# Fitting a minibinder to bacterial thymidylate kinase

The surface that the binder covered on bacterial thymidylate kinase ran from a helical patch of aromatic and acidic side chains to a pocket where hydrophobic groups lay among arginines. Nothing here came from a binding experiment: every structure and outcome was computed.

Target sequence: MLITFEGIEGCGKSTQVELLYTYLTQKGRVVVKTREPGGTPFGEALRKVCLAKDMTVFPLSELLAFMAIRSQHVEEVIMPALEKGKIVLCDRFVDATYAYQGYGRGIDRGTIETLNRLVTRGIEPDLTVLLDCTAGVGLKRKAGHHPSLDRFEKEALSFHRKIRNAYTKLAKDDSKRFFVVDAHGDVEAIHLTIREKVDSLLKDYGIQ

Starting binder, 71 residues: MTEEEINALVLEKLRGIQERLESGESPPSQDDILFVIYARMKFPDPEVQKAVRKLLNIFEEQLDDDFTWPF

Predicted complex (target, then binder):
């Protein structure tokens, strides 16, 4: 079973992944916890190349490098774990690419779809937990002395609201796969909501 | 404003974030992260992207597993 976690930065994805991992492990489940980009020695090395300060990496080259990271991650970690009947928890996956590279950056959706189909080998998440929260609560307090810089801070907020809306649209278009969670509340309450959904899904799949 | 003037203002903001984080004053805030991601996605200028990569390296060094790149 593949469970992915999605959302903008600051919505608590890593915290919820860790809480769910601990719960499922304590219930005697065999669980693999992983993330993208990265997740393999090759993927971590290639990620560092993309971050090299002395290197220019154009957007298309960066996208293709991240697809190579995903390809290796699927082959080395995700696919073997699924074949052994393990539960895989993955912090970010294919939906982040649609949201940021597609809706955010404007890369052609058909191109992204073709690349994702190729590198995932037809693997799809059984559940995608979307942690939904508002961007930039703190940015409202940082209106600077330079009106032009205030404009770019507002544009950054607008961009992340666009990403949030993109995730909402992805969820509406695939409502069976997505589980949308209001991420503004208490961390433990959010975890219990996710736990209940995952336990229900495991029962439906005949996994205890 | 011209494209060059816009890029210069974005660079000024990115460099201000970098200086604050390199001083060790505090870890990156959500606002810092959101602005850097916005700049990564919307400003193809090579000098802007160079400043973005420096900040992404600082984020990886100063943040544990709480930071995952959108890609």
């Amino acid at each position: 079973m593949l469970i992915t976690f999605e959302g903008i930065e600051g919505c608590g994805k890593s915290t919820q992944v860790e809480l769910l991992y601990t719960y499922l492990t304590q219930k005697g489940r065999v669980v693999v916890k992983t993330r993208e980009p990265g997740g393999t020695p090759f993927g971590e090395a290639l990620r560092k190349v993309c971050l090299a300060k002395d290197m220019t990496v154009f957007p298309l080259s960066e996208l293709l490098a991240f697809m190579a990271i995903r390809s290796q991650h699927v082959e080395e970690v995700i696919m073997p774990a699924l074949e052994k009947g393990k539960i895989v928890l993955c912090d970010r996956f294919v939906d982040a690419t649609y949201a940021y590279q597609g809706y955010g950056r404007g890369i052609d959706r058909g191109t992204i779809e073709t690349l994702n189909r190729l590198v995932t080998r037809g693997i799809e998440p059984d559940l995608t937990v979307l942690l939904d929260c508002t961007a930039g609560v703190g940015l409202k307090r940082k209106a600077g002395h330079h009106p032009s810089l205030d404009r770019f801070e507002k544009e950054a907020l607008s961009f992340h609201r666009k990403i949030r809306n993109a995730y909402t649209k992805l969820a509406k278009d695939d409502s069976k796969r997505f589980f949308v969670v209001d991420a503004h509340g208490d961390v433990e309450a959010i975890h219990l909501t996710i736990r209940e959904k995952v336990d229900s899904l495991l029962k439906d799949y005949g996994i205890q | 404003m011209t494209e060059e003037e816009i890029n210069a203002l974005v660079l000024e903001k990115l460099r201000g974030i970098q200086e604050r984080l390199e001083s060790g004053e505090s870890p990156p805030s959500q606002d810092d992260i959101l602005f850097v991601i916005y700049a990564r996605m919307k400003f193809p200028d090579p000098e802007v992207q160079k400043a973005v990569r420096k900040l992404l390296n600082i984020f990886e060094e100063q943040l544990d597993d709480d930071f995952t790149w959108p890609f």

The binder's first two helices lay against the target's helical patch, from F152 to H160. Its third helix crossed target L51, and its tail reached into the pocket around target P37 and F66. Each step made a variant of the current lead, the best design up to that point, and was compared with it.

## The helical patch and the tail's tip

Step 1 combined F to H at position 35 with D to G at position 66, and scored level with the start. On helix 2, H35 still met target F152 and added L139 and E153, while binder I6 and L9 lost F152. Position 66, in the tail, only grazed the target either way. Neither mutation was kept.

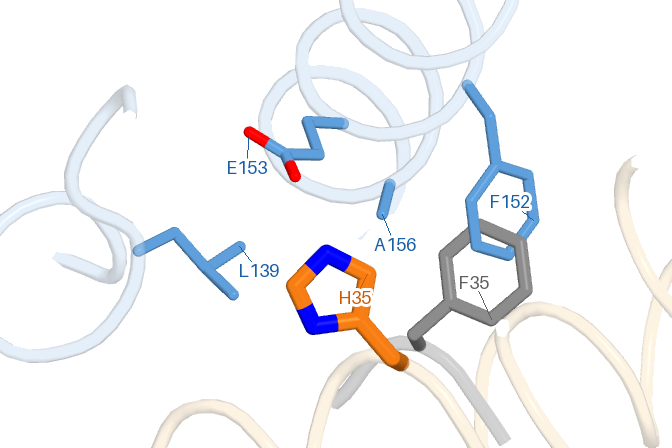
F to H at position 35, with the old side chain gray, the new one orange, and target L139, F152, E153 and A156 blue. Here and below, any dashes link polar atoms that lie close in one sampled model; the description keeps to bonds found in a majority of the models.

Step 2, E to I at position 12, also scored about the same and was set aside. Both side chains merely brushed target L149 from helix 1, which suggested little role in the interface.

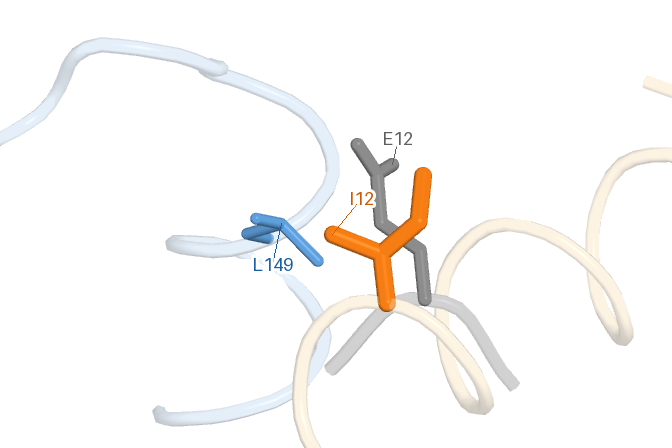
E to I at position 12, beside target L149.

In step 3, Y to E at position 38 and F to N at position 71 scored far below the start. Binder Y38, on helix 2, had hydrogen-bonded to target E155 and rested against A156 and F159, while binder F71 had filled the pocket. The variant could not be placed reliably, so charge repulsion at the first site and lost packing at the second remained guesses.

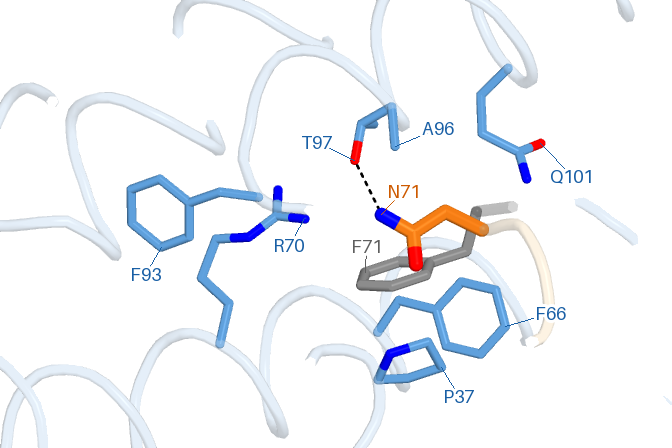
F to N at position 71, with target P37, F66, R70 and T97.

Step 4 paired I to R at position 6 with F to M at position 71, scored above the start and became the current lead. On helix 1, R6 kept the contact with target F152 and added a salt bridge to E155. Binder M71, flexible but still hydrophobic, lay against target E36, P37, F66 and R70 as the ring had, with its backbone now bonded to Q101 instead of T97. Either mutation could have been responsible.

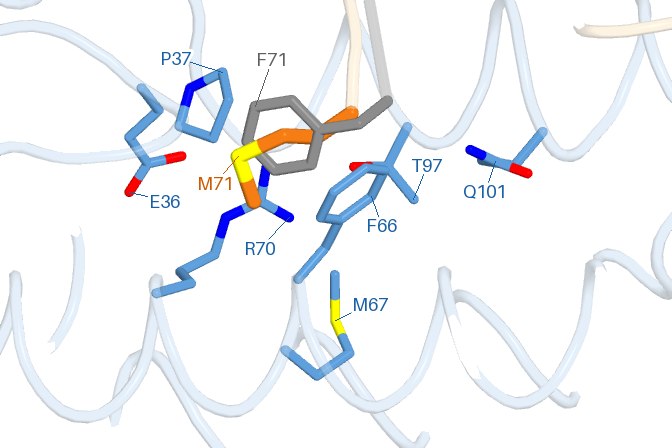
F to M at position 71, among target E36, P37, F66, R70 and Q101.

With Y to I at position 38 and P to I at position 46, step 5 scored far below the current lead. No dependable model of the complex emerged. Isoleucine could not supply the tyrosine's hydrogen bond to target E155. Binder P46 had hardly reached target T56, although replacing it might have affected the shape of helix 3.

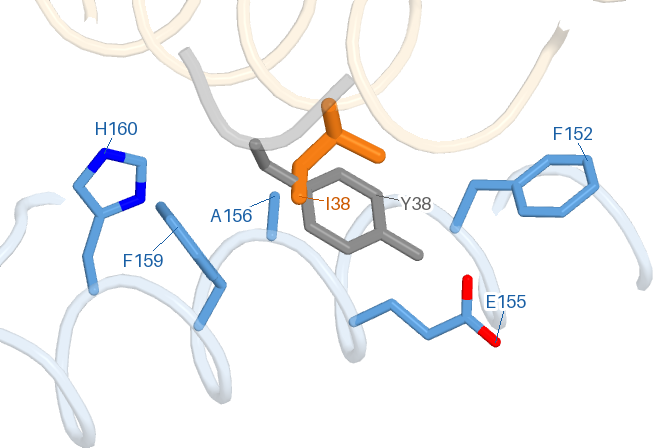
Y to I at position 38, with target E155, A156 and F159.

Step 6 changed only L to F at position 9, scored above the current lead and replaced it. This helix 1 position leaned on target F152 before and after. An aromatic ring may have fitted that neighbour better, but the contacts showed no clear reason.

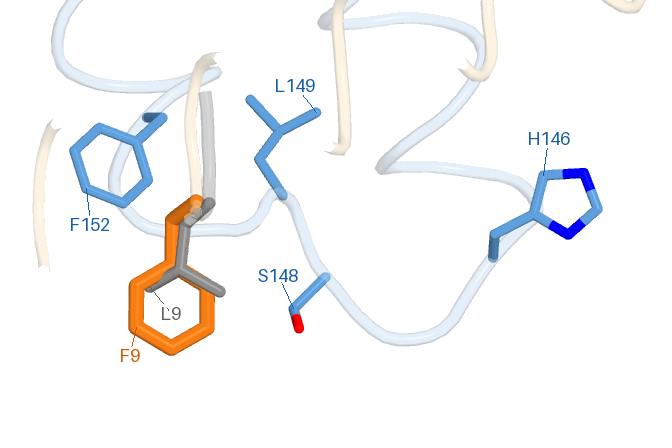
L to F at position 9, near target L149 and F152.

## Along the second helix

Step 7 brought I to Y at position 33 and F to M at position 43, and scored below the current lead. The bulkier Y33 still lay against target E9, while M43, in the loop after helix 2, lost the phenylalanine's contact with target F152. The tail also rearranged, with binder T68 losing its backbone hydrogen bond to target R92.

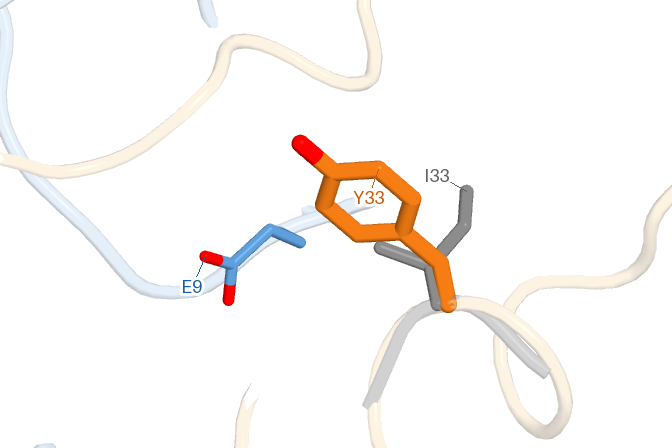
I to Y at position 33, beside target E9.

F to T at position 35 and K to R at position 42, in step 8, likewise scored below the current lead. The smaller T35 retained target F152 but no longer reached A156. Binder R42 preserved the lysine's contacts with target G104 and F159, but brought its positive charge near target K162. Reduced packing and repulsion were both plausible costs.

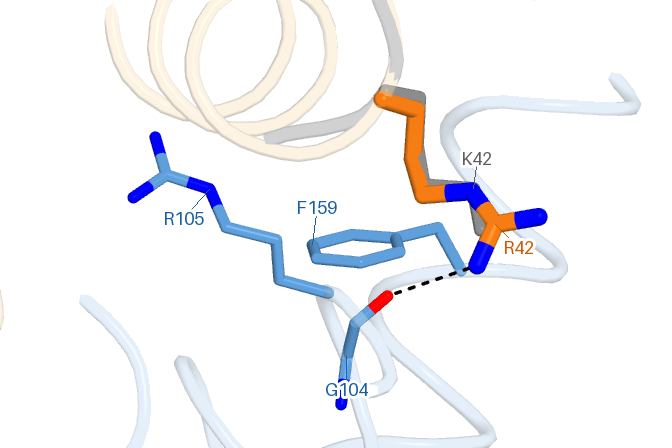
K to R at position 42, with target G104, R105 and F159.

Step 9, Q to N at position 30 with D to V at position 31, scored on a par with the current lead and was not adopted. The shorter N30 lost a hydrogen bond to the backbone of target E9. Binder V31 gave up the aspartate's bond to target L139, but stayed against that residue and reached E153. Gains and losses may have cancelled.

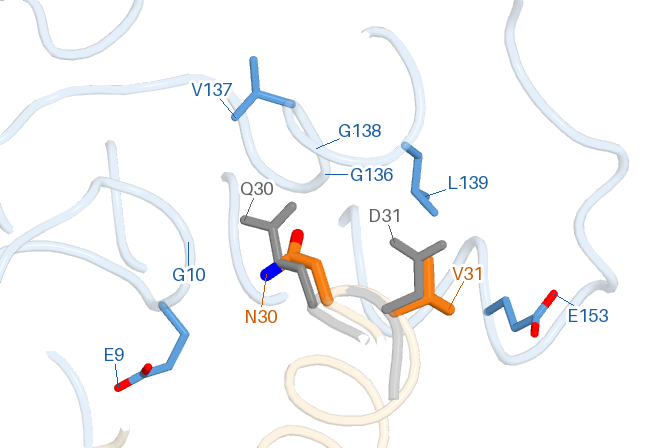
Q to N at position 30 and D to V at position 31, with target E9, G10, L139 and E153.

## The pocket and its surroundings

In step 10, L to Q at position 34 and W to A at position 69 scored far below the current lead. The tail's tryptophan had spanned target P37, R47, L51 and F66, whereas alanine scarcely touched the pocket. On helix 2, Q34 stayed against target H160 but lost the backbone hydrogen bond to it. An emptied pocket was a likely cost, though neither mutation was tested alone.

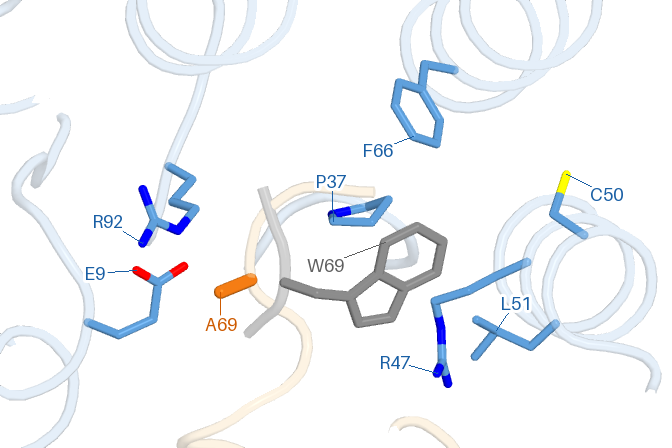
W to A at position 69, with target P37, R47, L51 and F66.

Step 11 joined D to I at position 31 with W to I at position 69, and scored above the current lead, so both were carried forward. Binder I31 traded the aspartate's hydrogen bond for packing across target L139, E153 and L157, a residue that valine had not reached. Binder I69 let go of target R47 and F66 but, unlike alanine, held P37 and L51. A medium hydrophobic side chain apparently sufficed there, at least in this pairing.

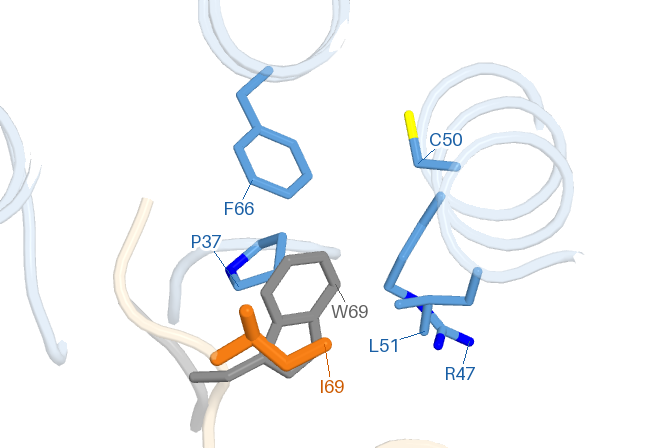
W to I at position 69, with target P37, R47, L51 and F66.

Step 12 made F to L at position 9 and R to W at position 40, scored above the current lead and took its place. On helix 2, R40 had formed a salt bridge with target E62 while sitting near the like charge of target R105. Tryptophan hydrogen-bonded to E62, lay against it and target F66, and kept the backbone bond to R105. Binder L9 still met target F152. Since leucine had scored below phenylalanine earlier, W40 probably supplied the gain, through added packing and less repulsion.

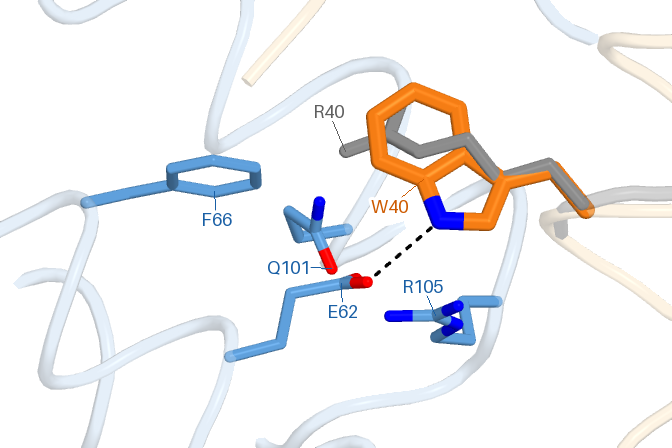
R to W at position 40, among target E62, F66, Q101 and R105.

## The charged edges of the helical patch

Step 13, K to S at position 42, scored about the same as the current lead, which stayed. Serine lost the lysine's hydrogen bond to the backbone of target G104 and most of its contact with F159, so those interactions seemed dispensable.

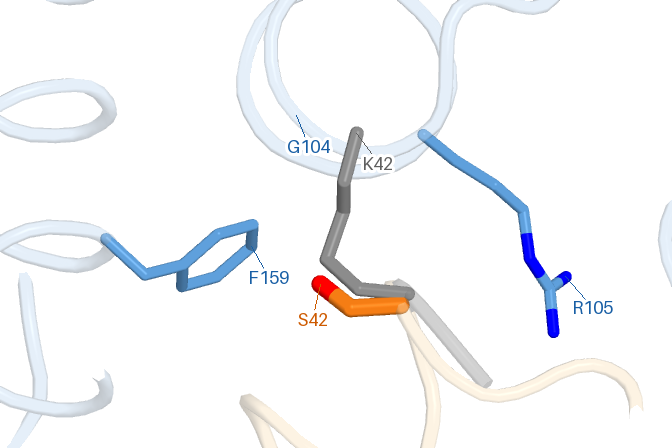
K to S at position 42, with target G104, R105 and F159.

Step 14 combined K to H at position 13 with Y to L at position 38, and scored far below the current lead. On helix 1, K13 had formed salt bridges with target D150 and E153, whereas histidine only rested on L149. Binder L38 kept the packing against target E155, A156 and F159 but lacked the hydrogen bond to E155. Both mutations removed polar partners of acidic residues, a plausible cause of the drop.

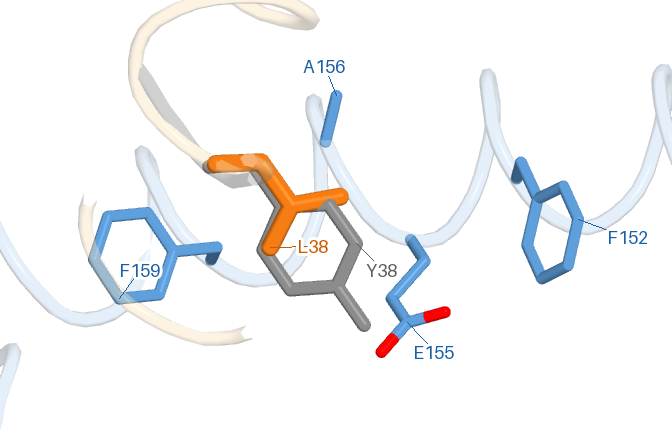
Y to L at position 38, with target F152, E155, A156 and F159.

R to V at position 6 and K to V at position 42, in step 15, scored below the current lead. Binder V6 touched target F152 but lost the salt bridge to E155, and binder V42 kept target F159 without the bond to G104. Because serine had been tolerated at position 42, suspicion fell mainly on position 6.

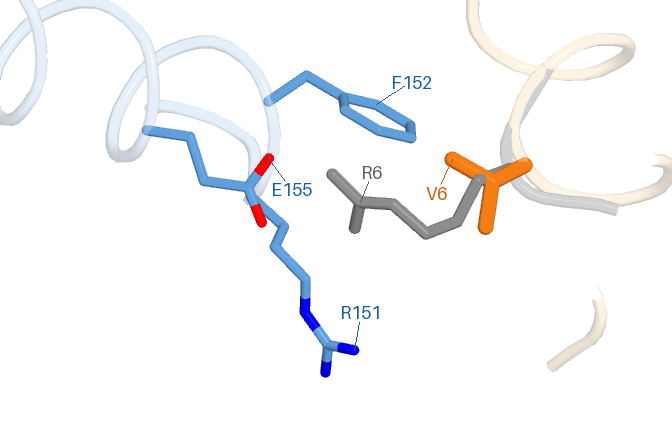
R to V at position 6, near target R151, F152 and E155.

In step 16, V to L at position 10 and F to M at position 43 scored level with the current lead and were not kept. Binder L10 lay on target F152, as valine had. Binder F43 by then only skimmed that residue, and methionine only skimmed target E155, so little changed.

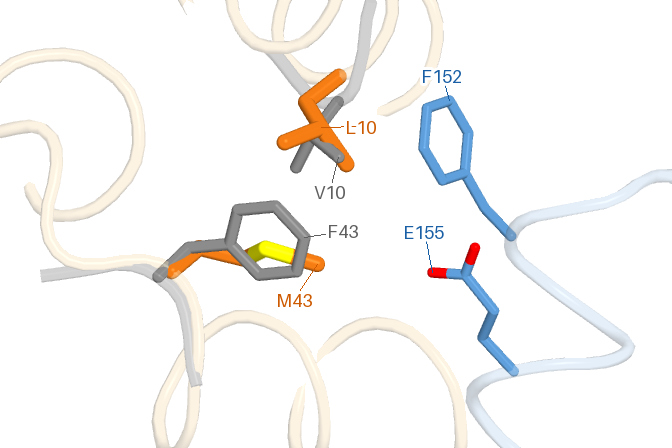
V to L at position 10 and F to M at position 43, with target F152 and E155.

Step 17 paired K to F at position 13 with F to M at position 43, and scored below the current lead. Binder F13 lay against target L149 and E153 without the lysine's salt bridges, and M43 found no stable partner. As that methionine had been tolerated in step 16, the lost charge was the likelier cause.

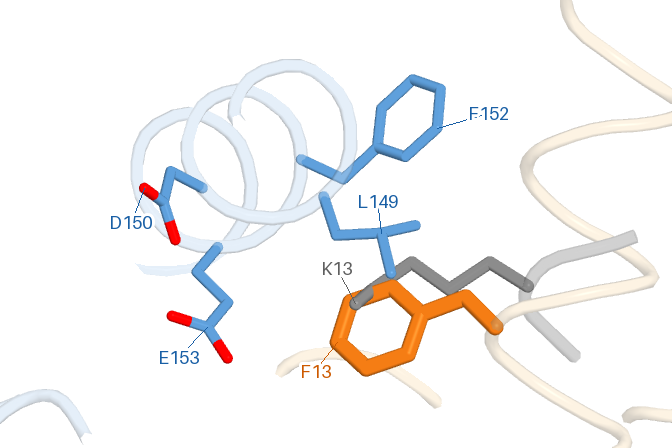
K to F at position 13, with target L149, D150, F152 and E153.

## The interface as a whole

The design from step 12 was the best overall, scoring far above the start with a confidently predicted interface. It differed from the start in carrying R6, I31, W40, I69 and M71.

Final binder: MTEEERNALVLEKLRGIQERLESGESPPSQIDILFVIYAWMKFPDPEVQKAVRKLLNIFEEQLDDDFTIPM

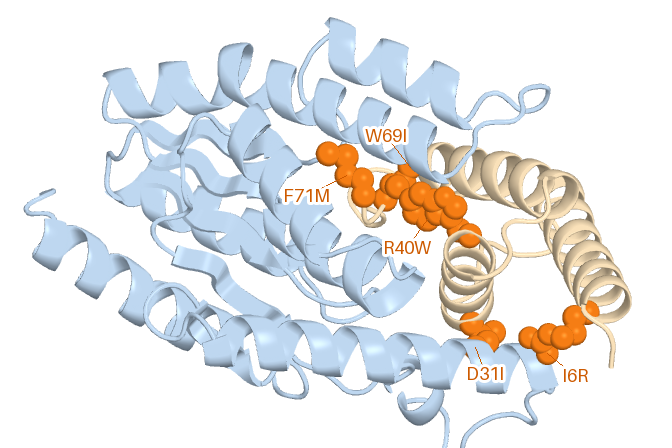
The final complex, with the target pale blue, the binder pale orange and the side chains that differ from the start as orange spheres.

What did this target want? At its acidic patch, the predictions favored positive side chains at binder positions 6 and 13, and a tyrosine at 38 that could both pack and donate a hydrogen bond. Hydrophobic residues at binder positions 9, 10 and 35 covered target F152, and isoleucine at 31 reached target L139 and L157. Near target E62 and R105, the predictions favored a neutral aromatic donor, tryptophan, at position 40. In the pocket, medium hydrophobic side chains served at binder positions 69 and 71, while positions 12 and 42, elsewhere, each tolerated a very different residue.

Most mutations came in pairs, so the warnings remained inferences. The predictions favored designs that avoided removing the charge at binder position 6 or 13, replacing Y38, shrinking position 69 to alanine or putting a small polar residue at 71.